An asparagine near the start of a short helix gives this site its character. Polar on both its backbone and its side chain, it asks a binder for hydrogen bonds as well as close packing. It belongs to the copper chaperone CopZ from Flavobacteriaceae, one of a family of small proteins that carry copper inside cells. Every structure and outcome described here was computed; nothing was measured.

Target sequence: MRTTVIINNLQCENCKNLLDTEIQKVSGISNLDIDIATKSISFDYKTHNAMEGLRMHLKAIGYPITKDPSIIKEDLKNVNSPQKEKVVTNK

Starting binder, the first baseline: MSAFEFFVRLLNRMEREYPDAAEEFEYLRQLAREMPEYLLRNIVRDFRIEFRDFRKKHGRPSKRNMRRFLRRFGRNAAQQFKRWRRANQ

The two are predicted to dock like this:
Amino acid sequence: MRTTVIINNLQCENCKNLLDTEIQKVSGISNLDIDIATKSISFDYKTHNAMEGLRMHLKAIGYPITKDPSIIKEDLKNVNSPQKEKVVTNK
Amino acid sequence: MSAFEFFVRLLNRMEREYPDAAEEFEYLRQLAREMPEYLLRNIVRDFRIEFRDFRKKHGRPSKRNMRRFLRRFGRNAAQQFKRWRRANQ
């Protein structure tokens, strides 16, 4: 699976170099392309779980994703009514 | 068989091989118990892919590496569930 996300803080080459180094630490992420002009990163992710790992890491280092289409695909949520997955209280 | 029953059987089998990771396996079972079926099906798919790749890279995992894998997976899965809850409020 491949996606492109927007990181508003992606403004300079130093930011790009930091992101390149830090994203290499995230399991299940590959083929990283960083584009300062569009403030975007493009990458392959093996699983939605790996994507969530990337999201948490980027937030922790001060480069949160601001636009992201890779949240659990709507097809998975639209099998039927999502209402059934919520029966009990949350903690 | 439900995704929950399948995942619990898989985790129980792995725990027999890695009993020192009992806490990590229990966390995954507790987390899975609260997930809707369609989310848990995706979590199980992700687990099988990531564990396969982990074994491909490391061979038969040491108990320390297994505990690290399970903790990382569990942390990421918990965040997927948290994000799901926010989207479905």
């Amino acid at each position: 699976m491949r996606t492109t996300v927007i990181i508003n803080n992606l403004q300079c080459e130093n930011c790009k170099n930091l992101l390149d180094t830090e994203i290499q630490k995230v399991s299940g992420i590959s083929n990283l392309d960083i584009d300062i002009a569009t403030k975007s990163i493009s990458f392959d992710y093996k699983t939605h779980n790996a994507m969530e790992g990337l999201r948490m890491h980027l937030k922790a280092i001060g480069y949160p994703i601001t636009k992201d289409p890779s949240i659990i695909k709507e097809d998975l949520k639209n099998v039927n009514s999502p209402q059934k997955e919520k029966v009990v209280t949350n903690k | 068989m439900s995704a929950f029953e399948f995942f619990v059987r898989l985790l129980n089998r792995m725990e027999r091989e890695y009993p020192d990771a009992a806490e990590e396996f229990e966390y995954l079972r507790q987390l899975a118990r609260e997930m809707p079926e369609y989310l848990l099906r995706n979590i199980v798919r992700d687990f099988r892919i990531e564990f396969r790749d982990f074994r491909k890279k490391h061979g038969r995992p040491s108990k320390r590496n297994m505990r690290r894998f399970l903790r990382r997976f569990g942390r990421n899965a918990a965040q997927q569930f948290k994000r799901w809850r926010r989207a479905n409020q």

That asparagine is the target's Asn49. The binder was an 89-residue minibinder that met it with helices 3 and 4. From helix 4, Asn76 hydrogen-bonded to the backbone of Asn49, Ala77 bonded to it through its own backbone, Phe73 lay against it, and Gln80 both bonded and packed. From helix 3, the side chain of Asp46 bonded to the backbone of the target's His48 and Asn49. Around this centre, the binder's Asp53 paired with the target's Lys46, Glu50 bonded to Thr47, and Arg83 paired with Glu52. Tyr38 and Asn42 reached the target's Leu76 at the edge.

The first mutant carried Asp46 to Glu, Asp53 to Asn and Arg83 to Tyr. The predicted effect was strongly negative, and the baseline stayed. In the baseline, Asp46 held the backbone of the target's His48 and Asn49, while Asp53 and Arg83 formed salt bridges with Lys46 and Glu52. The mutant could not be placed reliably, so its new contacts are unknown. Two substitutions removed a charge that had been paired, which may have contributed, but the three were not separated.

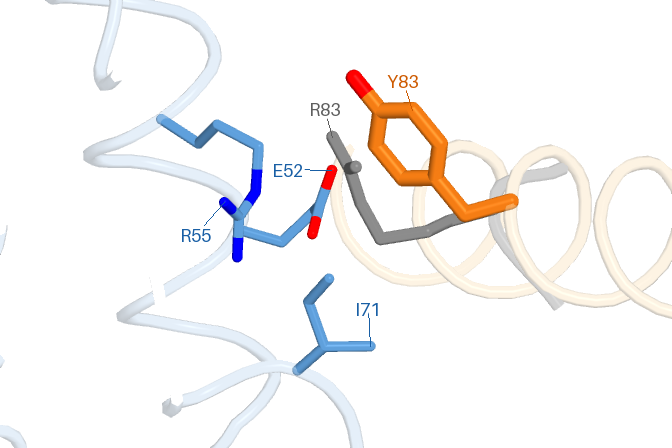
Arg83 to Tyr laid onto the baseline pose, with the old side chain in gray, the new one in orange and the target's Glu52, Arg55 and Ile71 in blue. Here and below, any dashes link polar atoms that lie close in one sampled model; some don't hold up in repeat predictions, and the text doesn't count them.

Next came Arg83 to Val alone, on helix 4. The modelled interaction got weaker, and the baseline was kept. Arg83 had paired with the target's Glu52 and lain against Arg55 and Ile71, despite sharing a charge with Arg55. Val83 made only marginal contact with Leu76. The pose also moved, costing Tyr38 and Asn42 their contacts with Leu76 and Asn42 its bond to His48. The likeliest reason is that valine has no charge to offer Glu52.

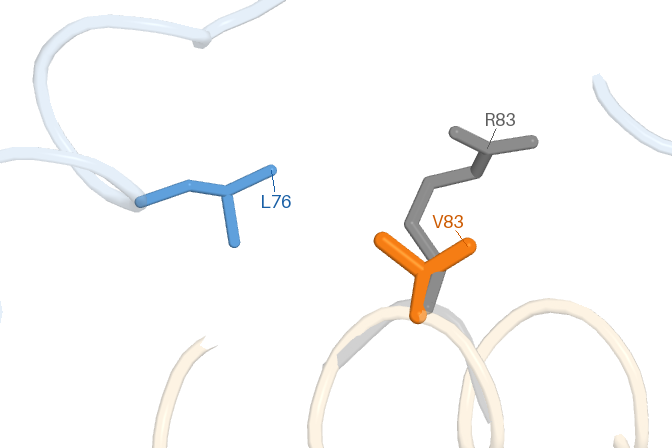
Arg83 to Val, with the old binder laid onto the new pose and the target's Leu76 drawn.

A third mutant had Asn88 to Tyr, near the end of helix 4. The predicted effect was neutral, and the baseline did not change. Asn88 had only grazed the target's Lys77, and Tyr88 found no lasting contact. The pose shifted here too, with the same losses at Tyr38 and Asn42 as in the valine mutant. Those losses therefore did not necessarily bring a weaker prediction.

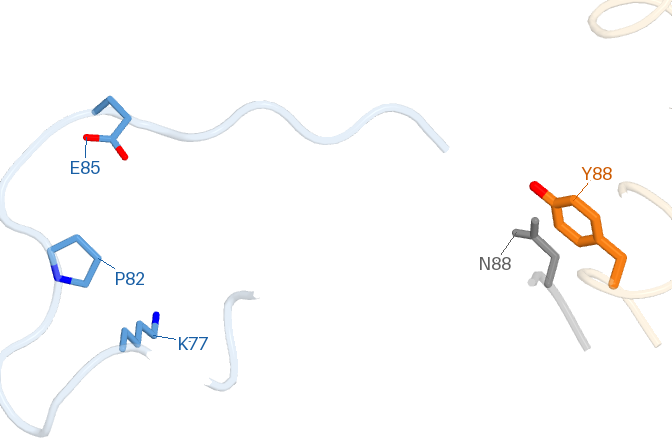
Asn88 to Tyr, with the target's Lys77, Pro82 and Glu85.

Gln80 to Asn, also on helix 4, followed. Its predicted effect was negative, so the baseline held. Gln80 had touched the target's His48 and Glu52 and bonded to Asn49; Asn80 kept only the contact with Glu52. The shorter side chain probably reached less of the surface. The pose moved as well, and Gln79 lost its contact with Glu52, while Tyr38 and Asn42 came away from Leu76.

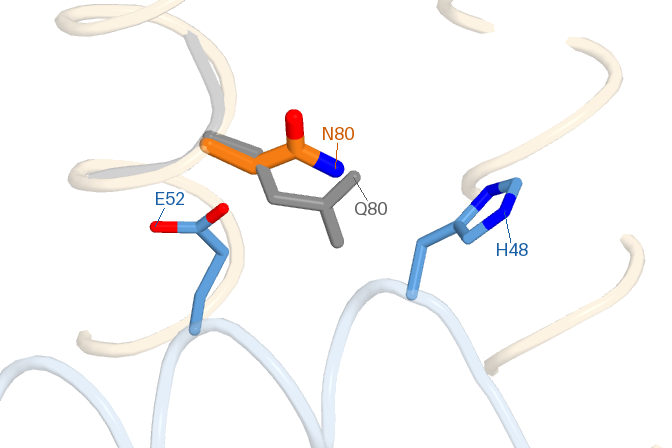
Gln80 to Asn, with the old binder laid onto the new pose and the target's His48 and Glu52 drawn.

Another mutant combined Pro36 to Arg, Glu50 to Asn and Asn88 to Met. The modelled interaction became much weaker, leaving the baseline in place. Pro36 sat in a loop away from the target and Asn88 at the margin, whereas Glu50, on helix 3, bonded to the target's Thr47. No dependable pose emerged for the mutant. Asparagine is shorter than glutamate and uncharged, which may have hurt at position 50, but the combination hides each share.

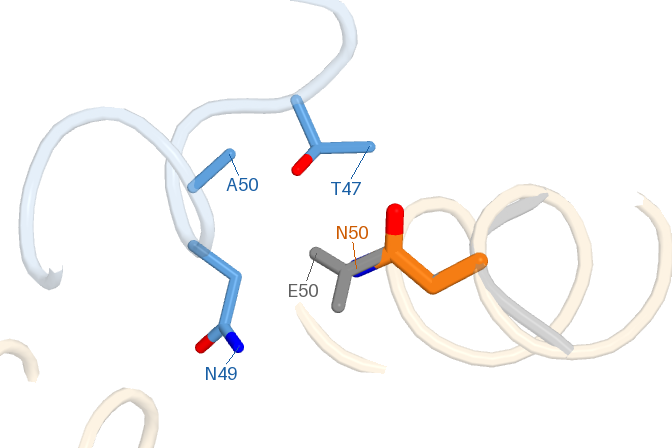
Glu50 to Asn laid onto the baseline pose, near the target's Thr47, Asn49 and Ala50.

Glu34 to Met, Glu50 to Tyr and Gln79 to Asn were then combined. The predicted effect was strongly negative, and the baseline remained. Glu34, on helix 2, had no steady contact with the target. Glu50 bonded to Thr47, and Gln79 lay against Glu52 and Met56. The model gave no trustworthy placement, so the fate of those contacts is unknown. Tyrosine's bulk and lack of charge may have suited position 50 poorly, though this trial cannot isolate it.

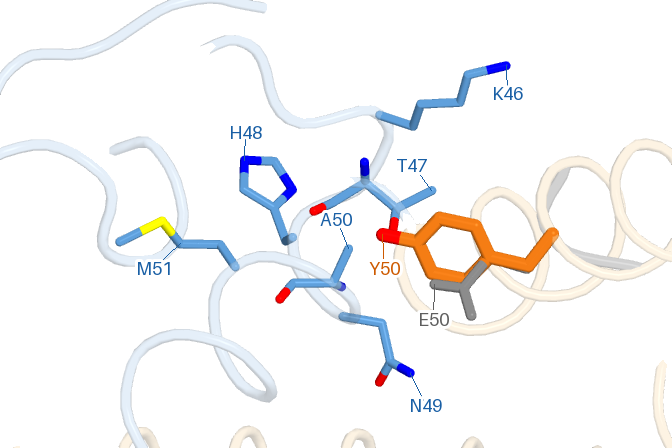
Glu50 to Tyr laid onto the baseline pose, with the target's Lys46, Thr47, His48, Asn49, Ala50 and Met51.

In the next mutant, Pro36 to Val stood alone. It too was predicted to interact much more weakly, and the baseline was retained. Pro36 had no steady contact with the target, and the mutant could not be positioned with confidence. The contacts do not explain why a loop residue outside the interface had so large an effect.

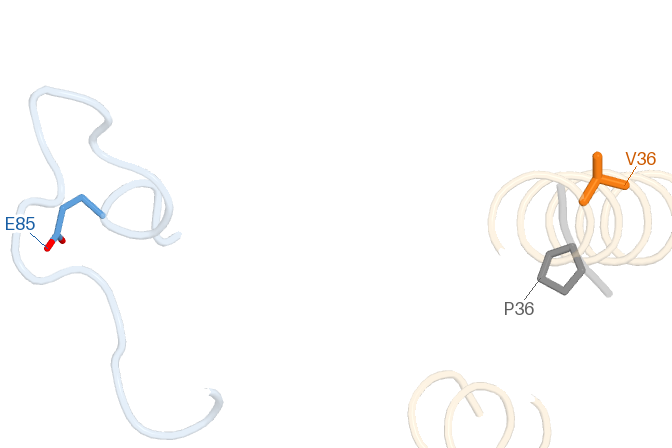
Pro36 to Val, with the target's Glu85.

Tyr38 to Arg was the single substitution after that, on helix 3. The predicted effect was positive, and this mutant became the new baseline. Tyr38 had lain against the target's Leu76 and Lys77, but Arg38 made no steady contact. The pose shifted: Asn42 lost its bond to His48 and its contact with Leu76, Arg52 moved away from the like-charged Lys46, and Asn76 gained contact with Glu52. With more contacts lost than gained, the improvement has no clear explanation in them.

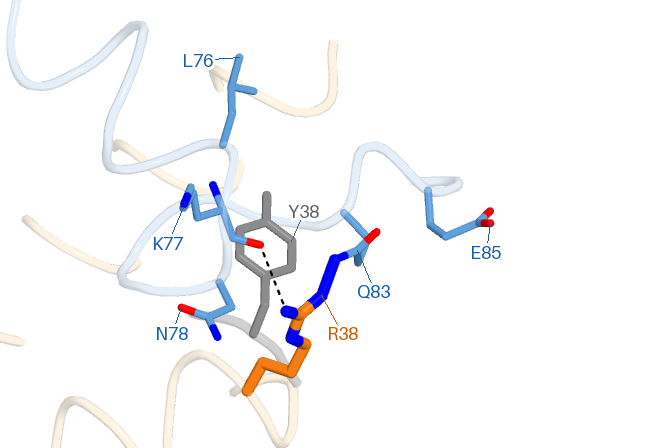
Tyr38 to Arg, with the target's Leu76, Lys77, Asn78, Gln83 and Glu85.

On that baseline, a mutant took Asn42 to Ile, Gln79 to His and Gln80 to Met. The modelled interaction got stronger, and all three substitutions were carried forward. Asn42 had been idle in the shifted pose; Ile42 packed against the target's His48 and Ile72. His79 kept its contacts with Glu52 and Met56 and added a hydrogen bond to Glu52. Met80 kept its neighbours His48, Asn49 and Glu52 but gave up the bond to Asn49. Asp46 gained contact with His48, while Asp53 and Asn76 each lost a packing contact. A greasy side chain beside Ile72 is a plausible benefit, but the gain belongs to the set.

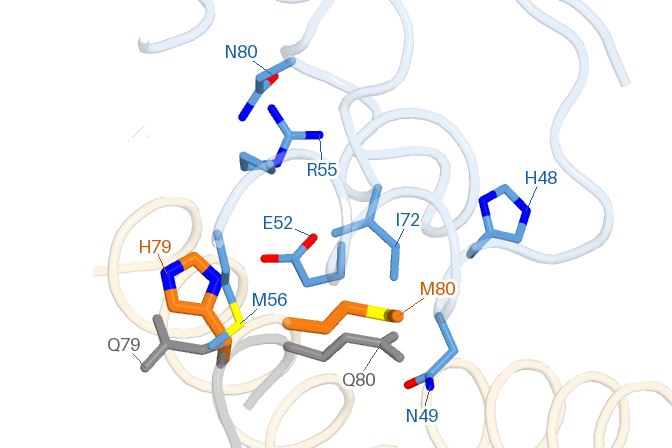
Gln80 to Met and Gln79 to His, with the target's His48, Asn49, Glu52, Arg55, Met56, Ile72 and Asn80.

Arg38 to Leu, Asp53 to Ala and Phe73 to Tyr made up the following mutant. Its predicted effect was negative, and the baseline stayed. Leu38 touched the target's Asn80, where Arg38 had touched nothing steadily. Ala53 lost the salt bridge with Lys46, a likely cost because alanine carries no charge. Tyr73 still lay against Asn49 and added a bond through its own backbone, while Ala77 lost its backbone bond there. The separate contributions remain unknown.

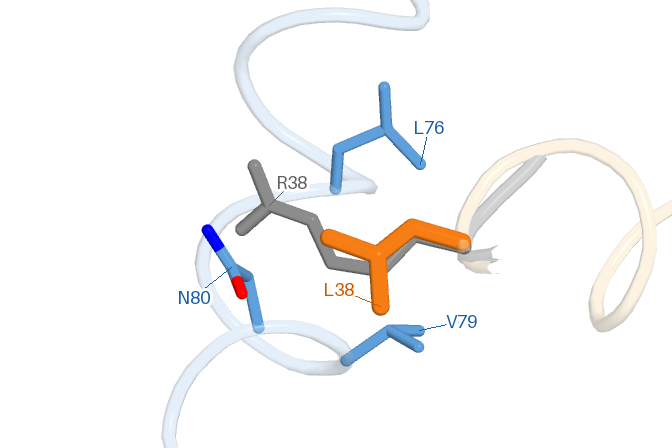
Arg38 to Leu, with the old binder laid onto the new pose and the target's Leu76, Val79 and Asn80 drawn.

The next combination was Ile42 to Val, Arg72 to Glu and Arg75 to His. Again the modelled interaction got weaker, and the baseline was unchanged. Val42 held on to the target's His48 but lost Ile72, consistent with its smaller side chain. On helix 4, Glu72 lost a marginal contact with Ser27, and His75 only skimmed Met56, against which Arg75 had packed. Any of these may have mattered.

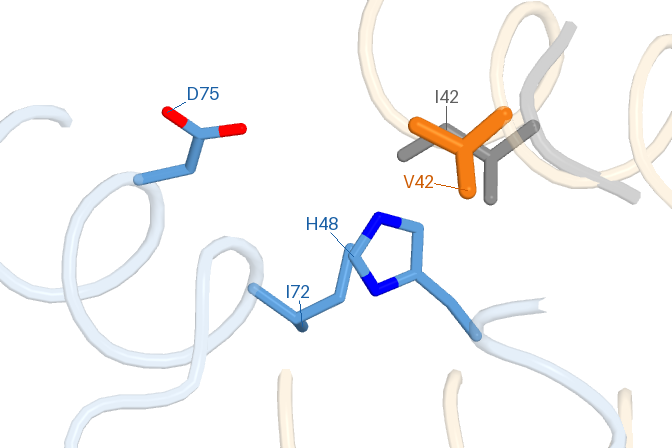
Ile42 to Val, with the target's His48, Ile72 and Asp75.

Leu39 to Phe, Arg72 to Gln and Ala77 to Asn came together in another mutant. The predicted effect was strongly negative, and the baseline was kept. Leu39 and Arg72 had been marginal, near the target's Leu76 and Ser27, while Ala77 gave a backbone bond to Asn49. Without a reliable pose, the new contacts cannot be read. Both Phe39 and Asn77 are larger than the residues they replaced, so crowding is possible but unproven.

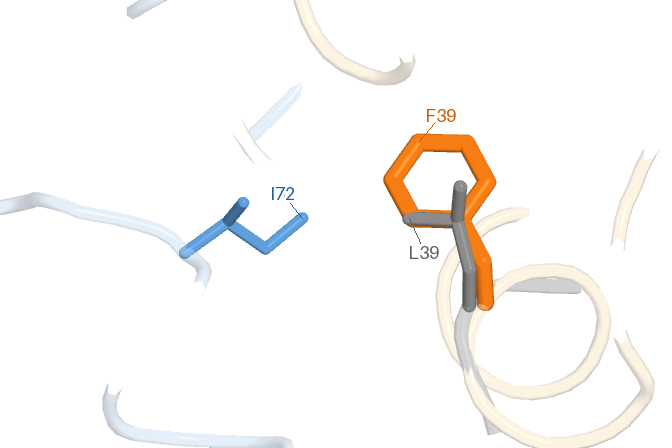
Leu39 to Phe laid onto the baseline pose, with the target's Ile72.

A mutant with Leu39 to Ala, Ile43 to Gln and Asn76 to Gln was next. The modelled interaction weakened greatly, and the baseline stood. Ala39 lost the slight contact with the target's Leu76, whereas Gln43 gained a bond to Asn49. Gln76 touched Asn49, Gly53 and Met56 but lost the bond that Asn76 had made to the backbone of Asn49. The longer side chain may have fitted that bond less well, though the three changes were not tested apart.

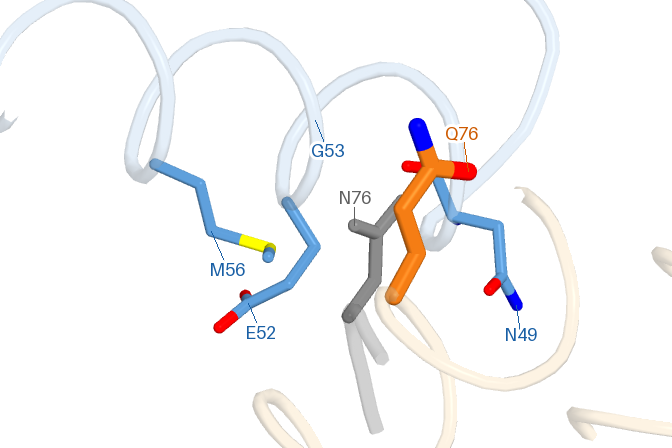
Asn76 to Gln, with the target's Asn49, Glu52, Gly53 and Met56.

Arg38 to Glu, Ile42 to His and His79 to Gln were tried together. The result was a strongly negative predicted effect, with no change of baseline. Residue 38 had no steady contact before or after. His42 lost both the target's His48 and Ile72, and Gln79 still lay against Glu52 and Met56 but without the hydrogen bond. A more polar side chain at position 42 probably suited Ile72 less, but the size of the drop cannot be assigned to it.

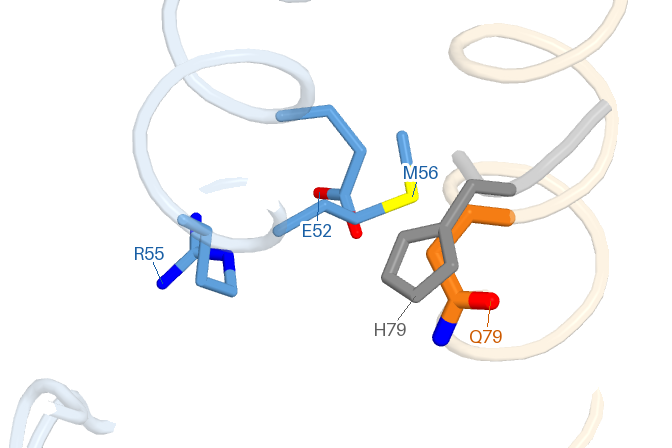
His79 to Gln, with the target's Glu52, Arg55 and Met56.

The mutant that followed held Asp46 to Val, Phe73 to Val and Ala77 to Tyr. It was predicted to interact far more weakly, and the baseline remained. All three positions served the target's Asn49: Asp46 bonded to its backbone and that of His48, Phe73 packed against it, and Ala77 bonded through its own backbone. The mutant's pose was too uncertain to interpret. Valine's side chain cannot hydrogen-bond as aspartate's does, a probable part of the loss.

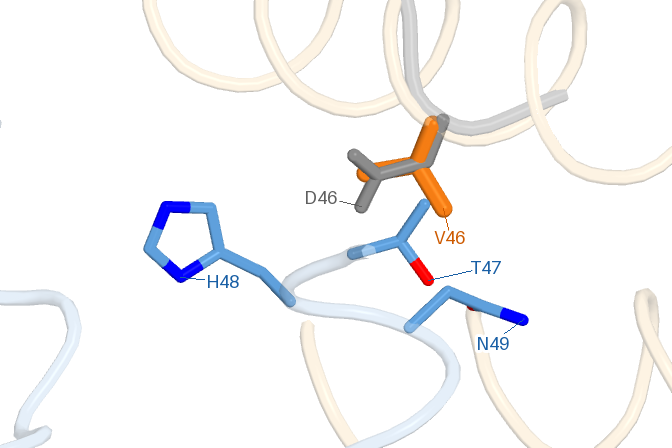
Asp46 to Val laid onto the baseline pose, with the target's Thr47, His48 and Asn49.

Leu39 to Ala, Phe73 to Tyr and Arg83 to Asn formed another set. The predicted effect was strongly negative, so the baseline held. Ala39 lost its slight touch on the target's Leu76. Tyr73 kept Asn49 and added a backbone bond, but Ala77 lost its own, and Met80 moved off Asn49. Asn83 still bonded to Glu52, yet without a charge it could not keep the salt bridge, which may account for part of the drop.

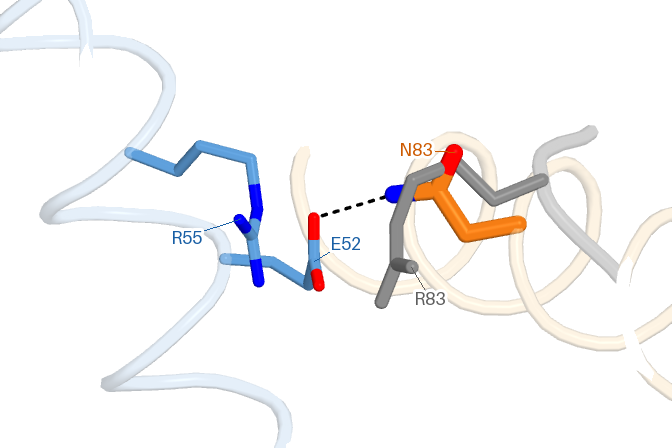
Arg83 to Asn, with the old binder laid onto the new pose and the target's Glu52 and Arg55 drawn.

Arg83 to Glu was then tested alone. The modelled interaction got much weaker, and the baseline did not move. Arg83's salt bridge with the target's Glu52 gave way to a faint contact between two negative side chains, and repulsion is the likely reason. Elsewhere, Asn76 gained a bond to Asn49 while Ala77 lost its backbone bond.

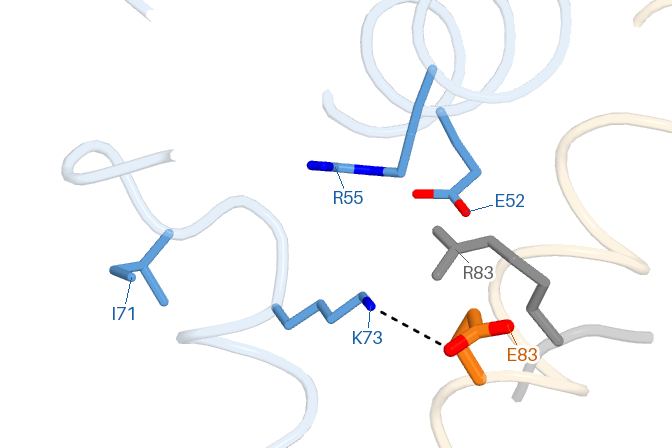
Arg83 to Glu, with the target's Glu52, Arg55, Ile71 and Lys73.

One more mutant joined Ile49 to Leu, Glu50 to Phe and Arg75 to Gly. Its predicted effect was strongly negative, and the baseline stayed. Leu49 and Phe50 both lost the target's Thr47, and Gly75 lost Met56. The pose shifted, also removing Asp46 from His48, Met80 from Asn49 and the backbone bond from Ala77. Phenylalanine cannot replace glutamate's hydrogen bond to Thr47, a likely but not isolated cost.

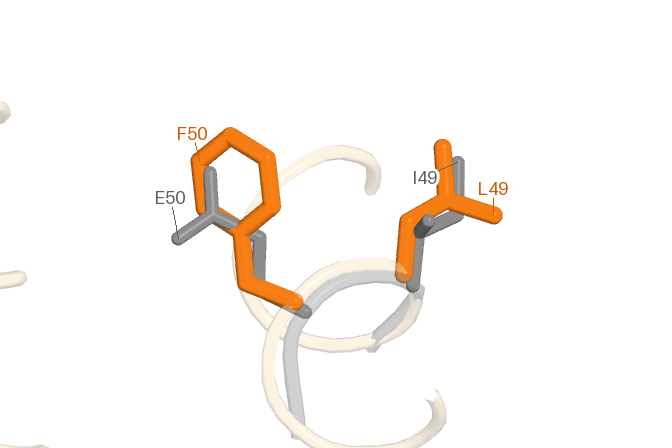
Glu50 to Phe and Ile49 to Leu, with the old binder laid onto the new pose and no target residue close enough to be drawn.

Glu50 to Gln, His58 to Tyr and Trp84 to Ala were also combined. The predicted effect was neutral, and the baseline was left as it was. Gln50, still polar and similar in size, kept the bond to the target's Thr47 and added one to Asn49. Residue 58 touched nothing steadily in either form, and Ala84 lost Trp84's contact with Leu76. Phe73 and Asn76 gained bonds to Asn49 as Ala77 lost its own. Gains and losses may have balanced.

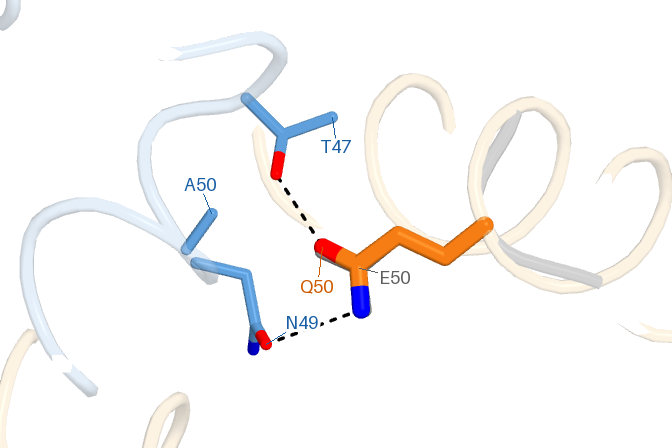
Glu50 to Gln, with the old binder laid onto the new pose and the target's Thr47, Asn49 and Ala50 drawn.

The overall best was therefore the mutant carrying Tyr38 to Arg, Asn42 to Ile, Gln79 to His and Gln80 to Met, with a predicted interaction much stronger than the starting binder's.

Final binder: MSAFEFFVRLLNRMEREYPDAAEEFEYLRQLAREMPERLLRIIVRDFRIEFRDFRKKHGRPSKRNMRRFLRRFGRNAAHMFKRWRRANQ

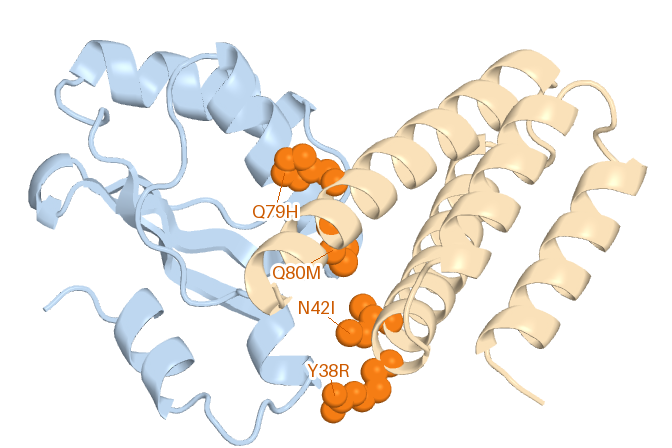
The whole final complex, with the target in pale blue, the binder in pale orange and the side chains that differ from the start as orange spheres.

The predictions favored a binder that held the target's Asn49 from two helices. Asp46 and Asn76 supplied side-chain bonds to its backbone, Ala77 a backbone bond, and Phe73 an aromatic face; the substitutions tried at these positions never improved the prediction, though always in combination. The clearest single lesson was at position 83, where a positive charge suited the target's Glu52: valine weakened the prediction, and glutamate weakened it greatly.

Position 53 seemed to want a negative charge for the target's Lys46, and position 50 a polar side chain long enough to bond to Thr47, since glutamine was tolerated there within a neutral set. Position 42 appeared to suit a nonpolar side chain as large as isoleucine, against His48 and Ile72. Histidine at 79 and methionine at 80 came in with that isoleucine, so their separate worth is unproven; asparagine at 80 was unfavorable in the original setting.

Arginine at 38 was favored without a visible contact to explain it, and Pro36 was best left alone for reasons the interface does not show. The predictions advised against removing or reversing the charge at 83, and gave reason for caution about changing several central contacts at once.